# Reading a nanobody interface with UPF0235 protein JSS10_06380

The target is UPF0235 protein JSS10_06380 from the PVC group of bacteria, and the sequence shown may be a single domain of it. The site combines a stretch of beta strand, the glutamate-rich end of a helix and the helix near the C terminus.

Target sequence: MILTVKVVPRARKNEIAGYENGILKVRLKAVPEKGQANEELIDFLAEELELPKSSLTLVRGRTGRLKHVKIEGLDETQFLKRYV

Starting nanobody (VHH) sequence: QVQLQESGGGLVQAGGSLRLSCAASERIFRRYNMGWFRQGPGKEREFAAAINRRDGSTYYADSVKGRFTISRDNDKNTVYLQMNSLKPDDTAVYYCAAARLFLVSRVGSPEAYRYWGQGTQVTVSS

The predicted pose of the binder on its target:
Amino acid sequence: MILTVKVVPRARKNEIAGYENGILKVRLKAVPEKGQANEELIDFLAEELELPKSSLTLVRGRTGRLKHVKIEGLDETQFLKRYV
Amino acid sequence: QVQLQESGGGLVQAGGSLRLSCAASERIFRRYNMGWFRQGPGKEREFAAAINRRDGSTYYADSVKGRFTISRDNDKNTVYLQMNSLKPDDTAVYYCAAARLFLVSRVGSPEAYRYWGQGTQVTVSS
């Protein structure tokens, strides 16, 4: 599946702020420069969702705050049932 | 199947204290974030407290801030609600609840929680 993520950088801690209209809002401590937020996002999602990091790929939004993360081996129905 | 079981409810005088326990299955305790809700007579179910399983962050309803404390015991797969300075208005059935993701904007919404205990009665007499 493709998970749409809105990132808010420079947060006090990493946390999931919400999930609305198919968009996961994530607060990250990382600064937005040099891909640090992208790497921290993948690490955080892998840990929170208990998924291998290799199953998560940033496929769109590398420089923006709206990001598209591909999740291998999971569809949207399974995502909603498991996490939401 | 019972995945969450509350205990520790009872009768207490105003100003008193009680500690509620929510025993969870290992799977639920390890993977889910826990919260407490309550339902008073003739009222809708309302949020009391929640704790994030990963970083231990706590959230409280304004009506219980400073009086109630939520905590986790990893050795017993149990979440506690310490209730101090109890008032008659705290009289309710208290429910333990579990949510897979800790959604800060929805921590107080019952719809965010998938599993629910059967409740334990707390009665605060004047």

All structures and binding outcomes here come from computed models of the complex, and none has been measured. Residues are numbered sequentially along each chain, without an antibody numbering scheme. Substitutions are always in the binder, and each variant is compared with its parent, the best design up to that point.

## The binding loops and their charged contacts

Binder Arg100, in CDR3, forms a salt bridge with target Glu50, hydrogen-bonds to the Glu48 backbone and rests against Arg82 and Tyr83. What does R100S do?

Prediction: It is computed to be highly unfavorable, and the variant has no reliable binding pose. Serine probably lacks the reach and charge to engage both target helices.

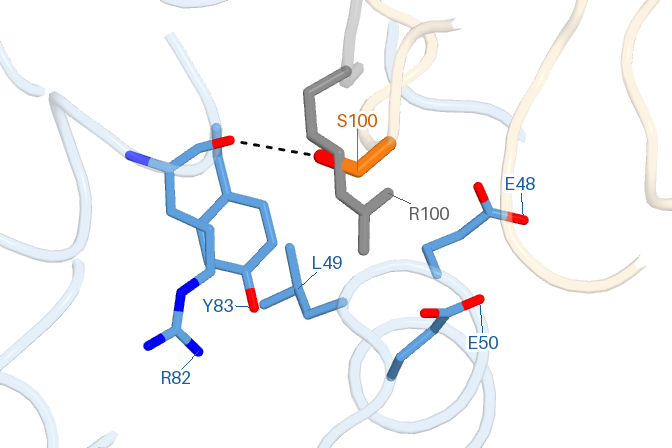
R100S is shown with target Glu48, Leu49, Glu50, Arg82 and Tyr83, with the old side chain in gray, the new one in orange and the target residues in blue. Throughout, dashed lines are the polar contacts of just the one model drawn; the text counts only contacts that most of the models share.

Binder Arg31 and Asp55 form salt bridges with target Glu50 and Lys13, respectively. Binder Val104 lies against target Glu15 and pairs its backbone with Ile16 and Ala17. How does R31Y/D55F/V104A fare?

Prediction: The set is predicted to weaken binding greatly, leaving the pose uncertain. Lost charge pairing or reduced packing could contribute, but their effects cannot be separated.

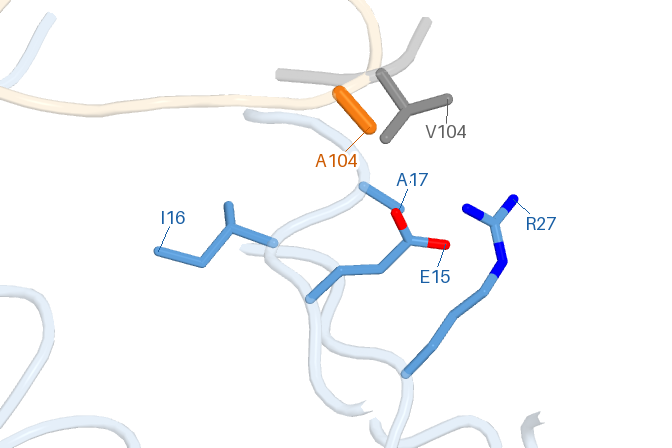
V104A is shown with target Glu15, Ile16, Ala17 and Arg27.

In CDR3, Arg100 spans the target helices, Leu103 contacts target Ile16 and Gly18, and Ala112 grazes target Val84. What follows from R100Y/L103K/A112R?

Prediction: This variant is predicted to be very harmful and cannot be placed with confidence. Removing a positive charge near glutamates and adding one beside a nonpolar patch are both plausible causes.

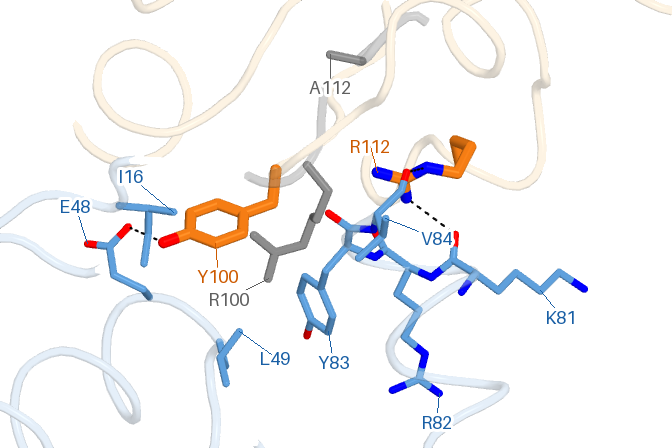
R100Y/A112R is shown with target residues including Glu48, Arg82, Tyr83 and Val84.

Binder Phe102, in CDR3, makes only glancing contact with target Ile16. What is the effect of F102L?

Prediction: In this parent it is computed to be strongly unfavorable, with no dependable pose. So faint a contact does not explain the loss.

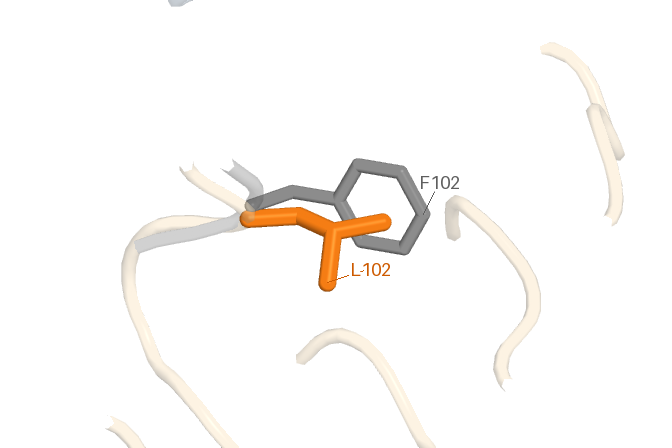
F102L is shown with no target residue close enough to be drawn.

Binder Arg30, in CDR1, has no persistent contact with the target. Does R30Q matter?

Prediction: It is predicted to weaken binding sharply, and the pose becomes unreliable. Direct contacts offer no explanation, although arginine might be attracted to the acidic helix from a distance.

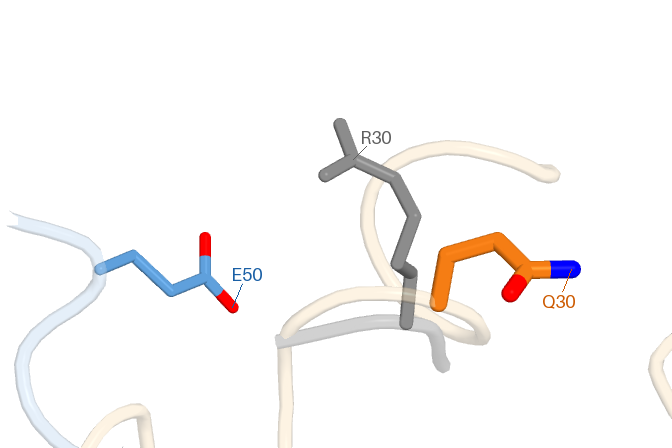
R30Q is shown with target Glu50.

Binder Leu101, in CDR3, nestles against target Ile16 and Tyr83. What happens with L101A?

Prediction: The substitution is predicted to be very harmful, and no clear binding mode emerges. Alanine is probably too small to fill the nonpolar space between the strand and the C-terminal helix.

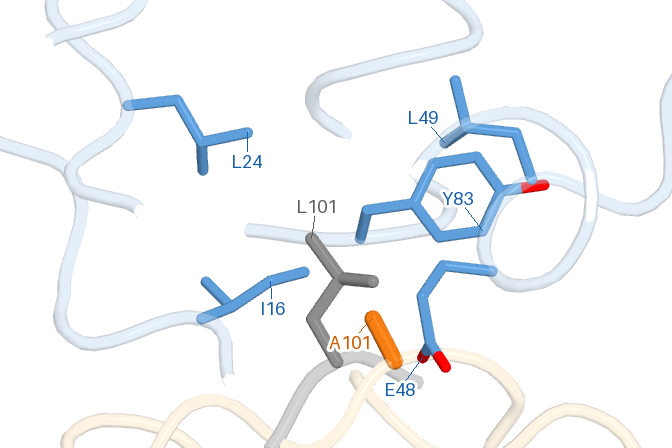
L101A is shown with target Ile16, Leu24, Glu48, Leu49 and Tyr83.

## CDR2 and its neighboring loops

Binder Arg54 lies along target Phe44, Glu47 and Glu48, forming a salt bridge with Glu48. How does R54S compare with the parent?

Prediction: It is computed to be highly unfavorable, without a trustworthy pose. The helix surface seems to suit arginine's long chain and positive tip, and serine offers neither.

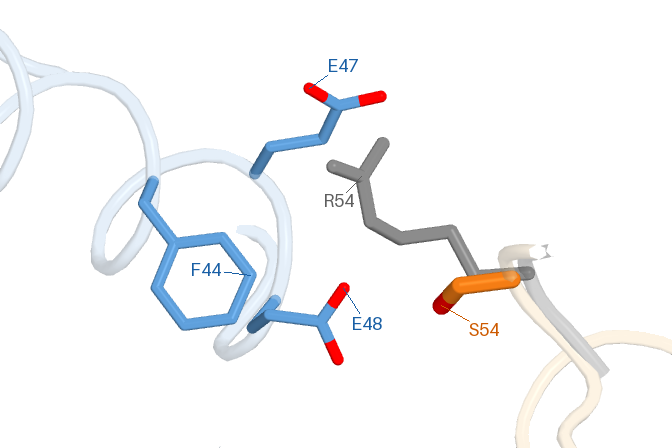
R54S, overlaid on the parent's pose, is shown with target Phe44, Glu47 and Glu48.

Target Lys13 forms a salt bridge with binder Asp55 and a hydrogen bond with binder Ser57, while binder Leu103 covers target Ile16 and Gly18. What does D55I/S57M/L103P do?

Prediction: Together these are predicted to weaken binding severely, and placement is uncertain. Target Lys13 loses polar partners and proline may distort the adjacent backbone pairing, but neither effect is isolated.

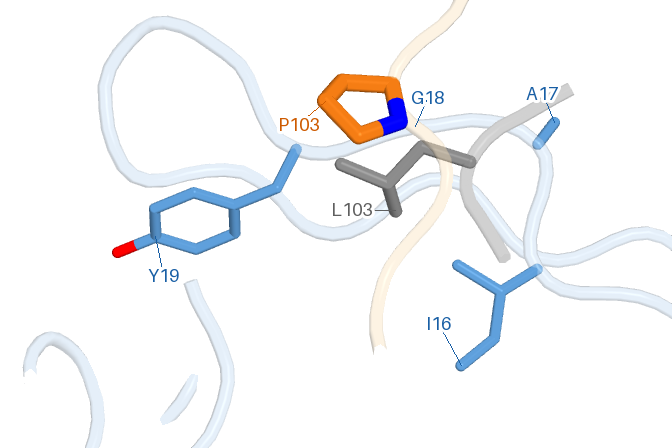
L103P is shown with target Ile16, Ala17, Gly18 and Tyr19.

Binder Arg31 pairs with target Glu50, binder Arg53 brushes target Glu47 and Glu48, and binder Val104 runs along the target strand from Glu15 to Ala17. What comes of R31D/R53K/V104N?

Prediction: The combination is predicted to be very harmful and yields no convincing pose. Repulsion between the new aspartate and target Glu50 is one possible cause, and asparagine's lower preference for strands is another.

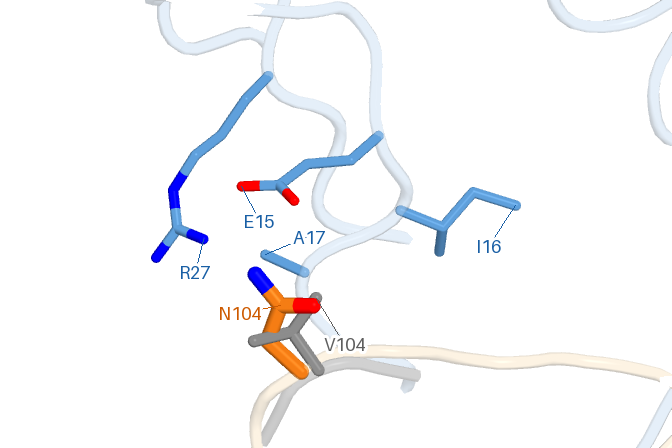
V104N, overlaid on the parent's pose, is shown with target Glu15, Ile16, Ala17 and Arg27.

What about R53S alone, given the light contact of binder Arg53 with target Glu47 and Glu48?

Prediction: It is computed to be strongly unfavorable, with the pose unresolved. The contacts are too slight to account for this, but positive charge near the glutamates may matter.

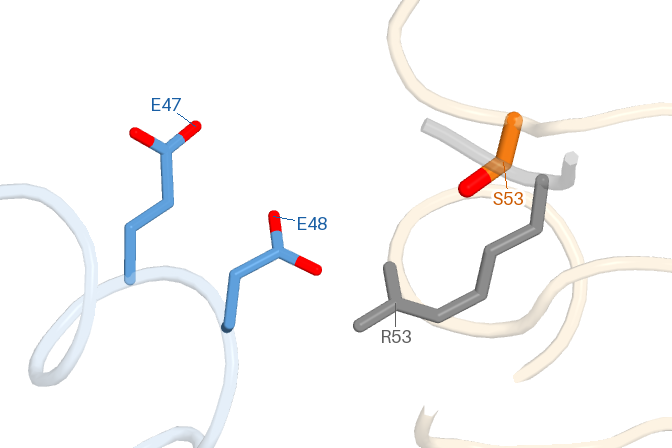
R53S is shown with target Glu47 and Glu48.

## Around the target helices

Binder Arg31 and Arg100 both pair with target Glu50, and binder Arg114, in CDR3, hydrogen-bonds to the target Lys81 backbone. How does R31N/R100L/R114K fare?

Prediction: It is predicted to weaken binding greatly, and no reliable complex results. In light of R100S, losing binder Arg100 is a reasonable suspect, though the other substitutions may contribute.

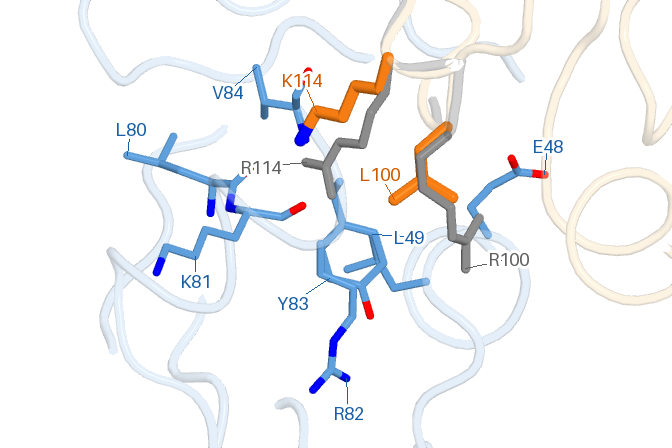
R100L/R114K, overlaid on the parent's pose, is shown with target residues including Glu48, Lys81, Arg82 and Tyr83.

Binder Tyr59, in CDR2, skims target Lys13 and Glu15. Binder Leu101 meets target Ile16 and Tyr83, and binder Arg114 reaches target Lys81. What does Y59H/L101Y/R114F do?

Prediction: The variant is computed to be unfavorable and its pose is doubtful, so the starting design is still the parent. Tyrosine may be too bulky or polar for leucine's place, but it is not tested alone.

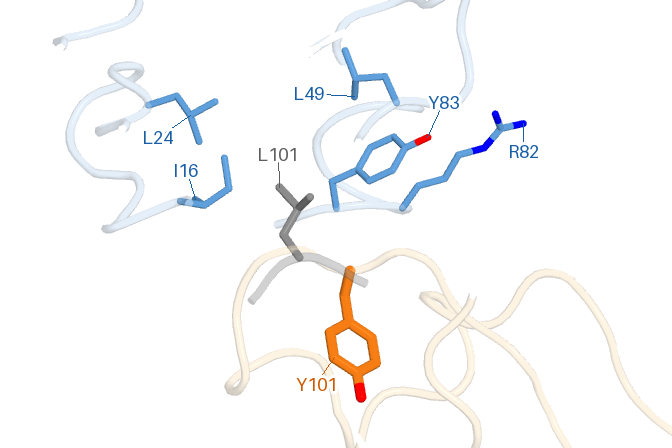
L101Y is shown with target Ile16, Leu24, Leu49, Arg82 and Tyr83.

Binder Arg31 has its salt bridge to target Glu50, whereas Asn52 in CDR2 and Ala99 in CDR3 make no lasting target contact. What is the effect of R31L/N52H/A99V?

Prediction: This set is predicted to strengthen binding, and the variant becomes the parent. Binder Leu31 rests against target Glu50, binder His52 hydrogen-bonds to target Glu48, and binder Val99 has no regular target partner.

Binder Arg53 takes up a salt bridge with target Glu50 and a hydrogen bond to the Glu47 backbone. Meanwhile binder Arg100 loses its bridge to target Glu50, and binder Val104 loses its backbone bond to target Ala17. The gain may come from CDR2 fitting the acidic helix more closely, but no single substitution can be credited.

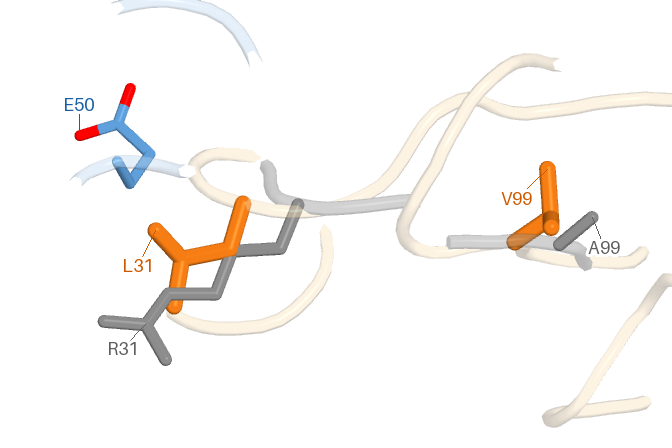
R31L/A99V is shown with target Glu50.

## Along the target strand and its flanks

Binder Phe102 still only grazes target Ile16. What does F102L do in the parent carrying R31L/N52H/A99V?

Prediction: Here it is computed to be favorable and is carried forward. Leucine's contact with target Ile16 remains marginal, while target Lys13 gains a hydrogen bond from binder Tyr59 and loses its salt bridge with binder Asp55. The local contacts do not explain the reversal, which suggests that the effect depends on the surrounding loops.

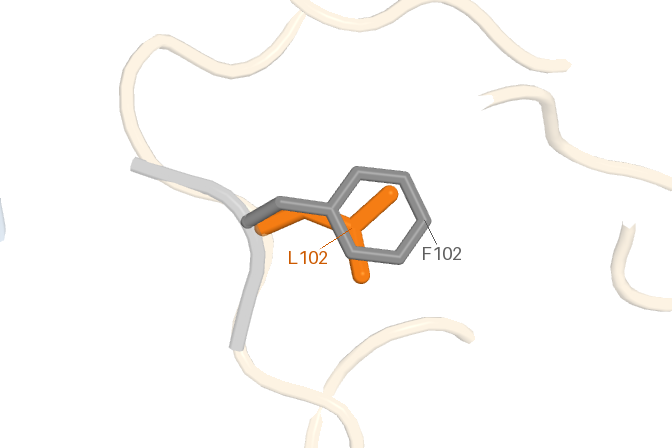
F102L is shown alone, as no target residue lies near enough to be drawn.

Binder Leu103 sits against target Ile16 and Gly18. How does L103I, which moves the side chain's branch point, fare?

Prediction: It is predicted to be helpful and joins the parent. Isoleucine keeps the same partners, binder Val104 gains contact with target Ala17, and binder Arg106 gains a hydrogen bond to the target Tyr19 backbone. Branching near the backbone favors an extended chain, which may align CDR3 better with the strand.

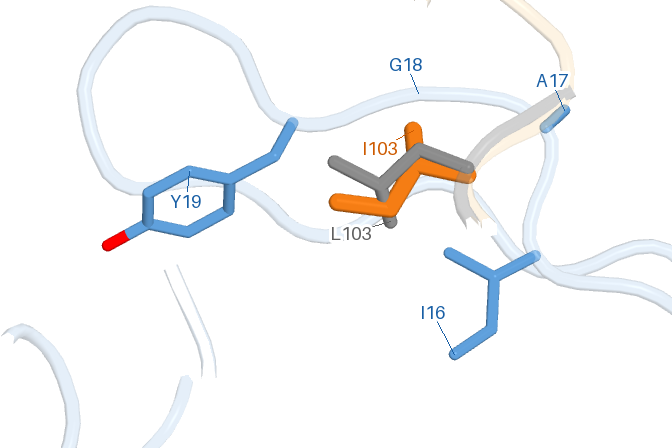
L103I is shown with target Ile16, Ala17, Gly18 and Tyr19.

Binder Arg114 hydrogen-bonds to the backbone of target Lys81. What follows from the charge reversal R114D?

Prediction: It is predicted to be harmless but brings no clear gain, so the parent keeps arginine. Aspartate makes no stable target contact, and binder Arg100 loses its hydrogen bond to the target Glu48 backbone. Both lost bonds appear dispensable in this setting.

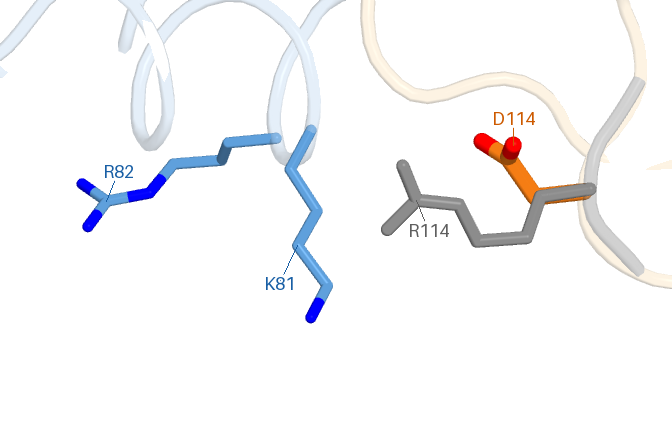
R114D is shown with target Lys81 and Arg82.

Binder His52 hydrogen-bonds to target Glu48. What happens with H52T?

Prediction: The substitution is predicted to weaken binding and is not kept. Threonine has no consistent target contact, and hydrogen bonds disappear from binder Ser57 to target Lys13 and from binder Arg100 to the target Glu48 backbone. New contacts of binder Tyr59 with target Lys13 and Glu15 do not appear to compensate. Histidine probably reaches the glutamate where the shorter threonine and original asparagine cannot.

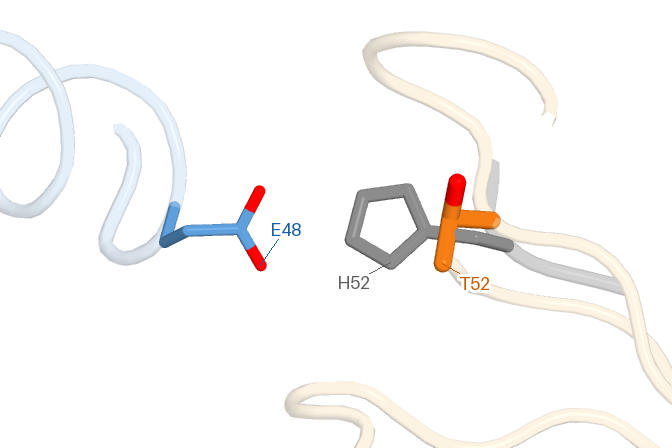
H52T is shown with target Glu48.

Binder Ile103 covers target Ile16 and Gly18. What is the effect of placing an aromatic ring there with I103F?

Prediction: It is computed to be highly unfavorable, so isoleucine stays. Phenylalanine retains those partners and also reaches target Tyr19, Leu24 and Val84, while binder Arg106 shifts its hydrogen bond from the backbone of target Tyr19 to that of Val84. The ring may push CDR3 out of its preferred alignment despite touching more of the target.

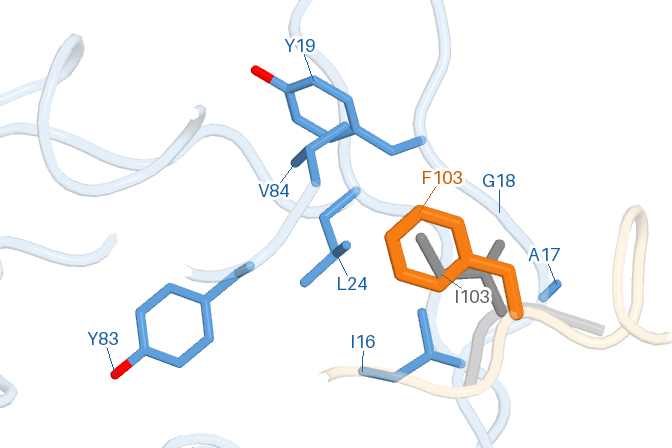
I103F is shown with target residues including Ile16, Gly18, Tyr19, Leu24 and Val84.

## The whole interface

The best design carries R31L/N52H/A99V/F102L/L103I. It is predicted to bind far better than the starting nanobody, and its interface is modelled with confidence.

Final sequence: QVQLQESGGGLVQAGGSLRLSCAASERIFRLYNMGWFRQGPGKEREFAAAIHRRDGSTYYADSVKGRFTISRDNDKNTVYLQMNSLKPDDTAVYYCAAVRLLIVSRVGSPEAYRYWGQGTQVTVSS

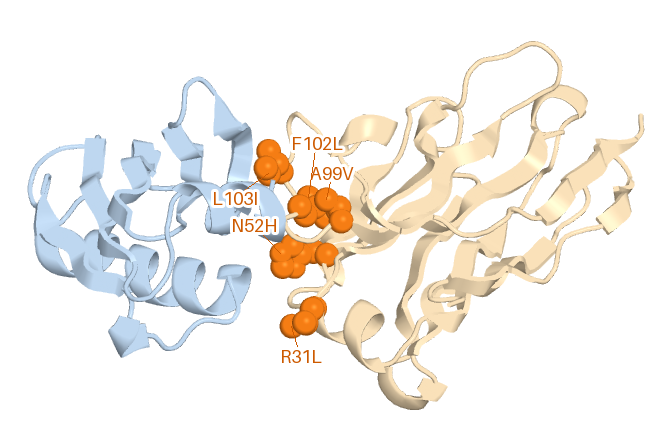
The final complex is shown with the target in pale blue, the binder in pale orange and the side chains that differ from the start as orange spheres.

Facing target Glu47, Glu48 and Glu50, the predictions favor long, positive side chains and hydrogen-bond donors. Binder Arg53 and Arg54 supply salt bridges, now to target Glu50 and Glu47, and binder His52 reaches target Glu48. Binder Arg100 bonds to the backbone of target Glu48 and Leu49 while leaning on Tyr83. Binder position 31 can be leucine, at least alongside His52 and Val99, and position 114 tolerates a charge reversal.

Along the strand, the predictions favor medium-sized aliphatic side chains: binder Leu101 between target Ile16 and Tyr83, and binder Ile103 over target Ile16 and Gly18. Binder Val104 and Ser105 pair backbones with target Ile16 and Ala17. On either side, binder Ser57 and Tyr59 offer hydroxyl groups to target Lys13, and binder Arg106 meets target Tyr19. Binder Leu102 is favored in the parent carrying R31L/N52H/A99V, but not in the starting design.

The predictions argue against trimming binder Arg53, Arg54 or Arg100 to serine, replacing Arg30 with glutamine, shortening His52 or Leu101, and putting phenylalanine at position 103. Overall, they favor a binder that brings positive charge to the acidic helix and lays an extended, largely aliphatic stretch of CDR3 along the strand.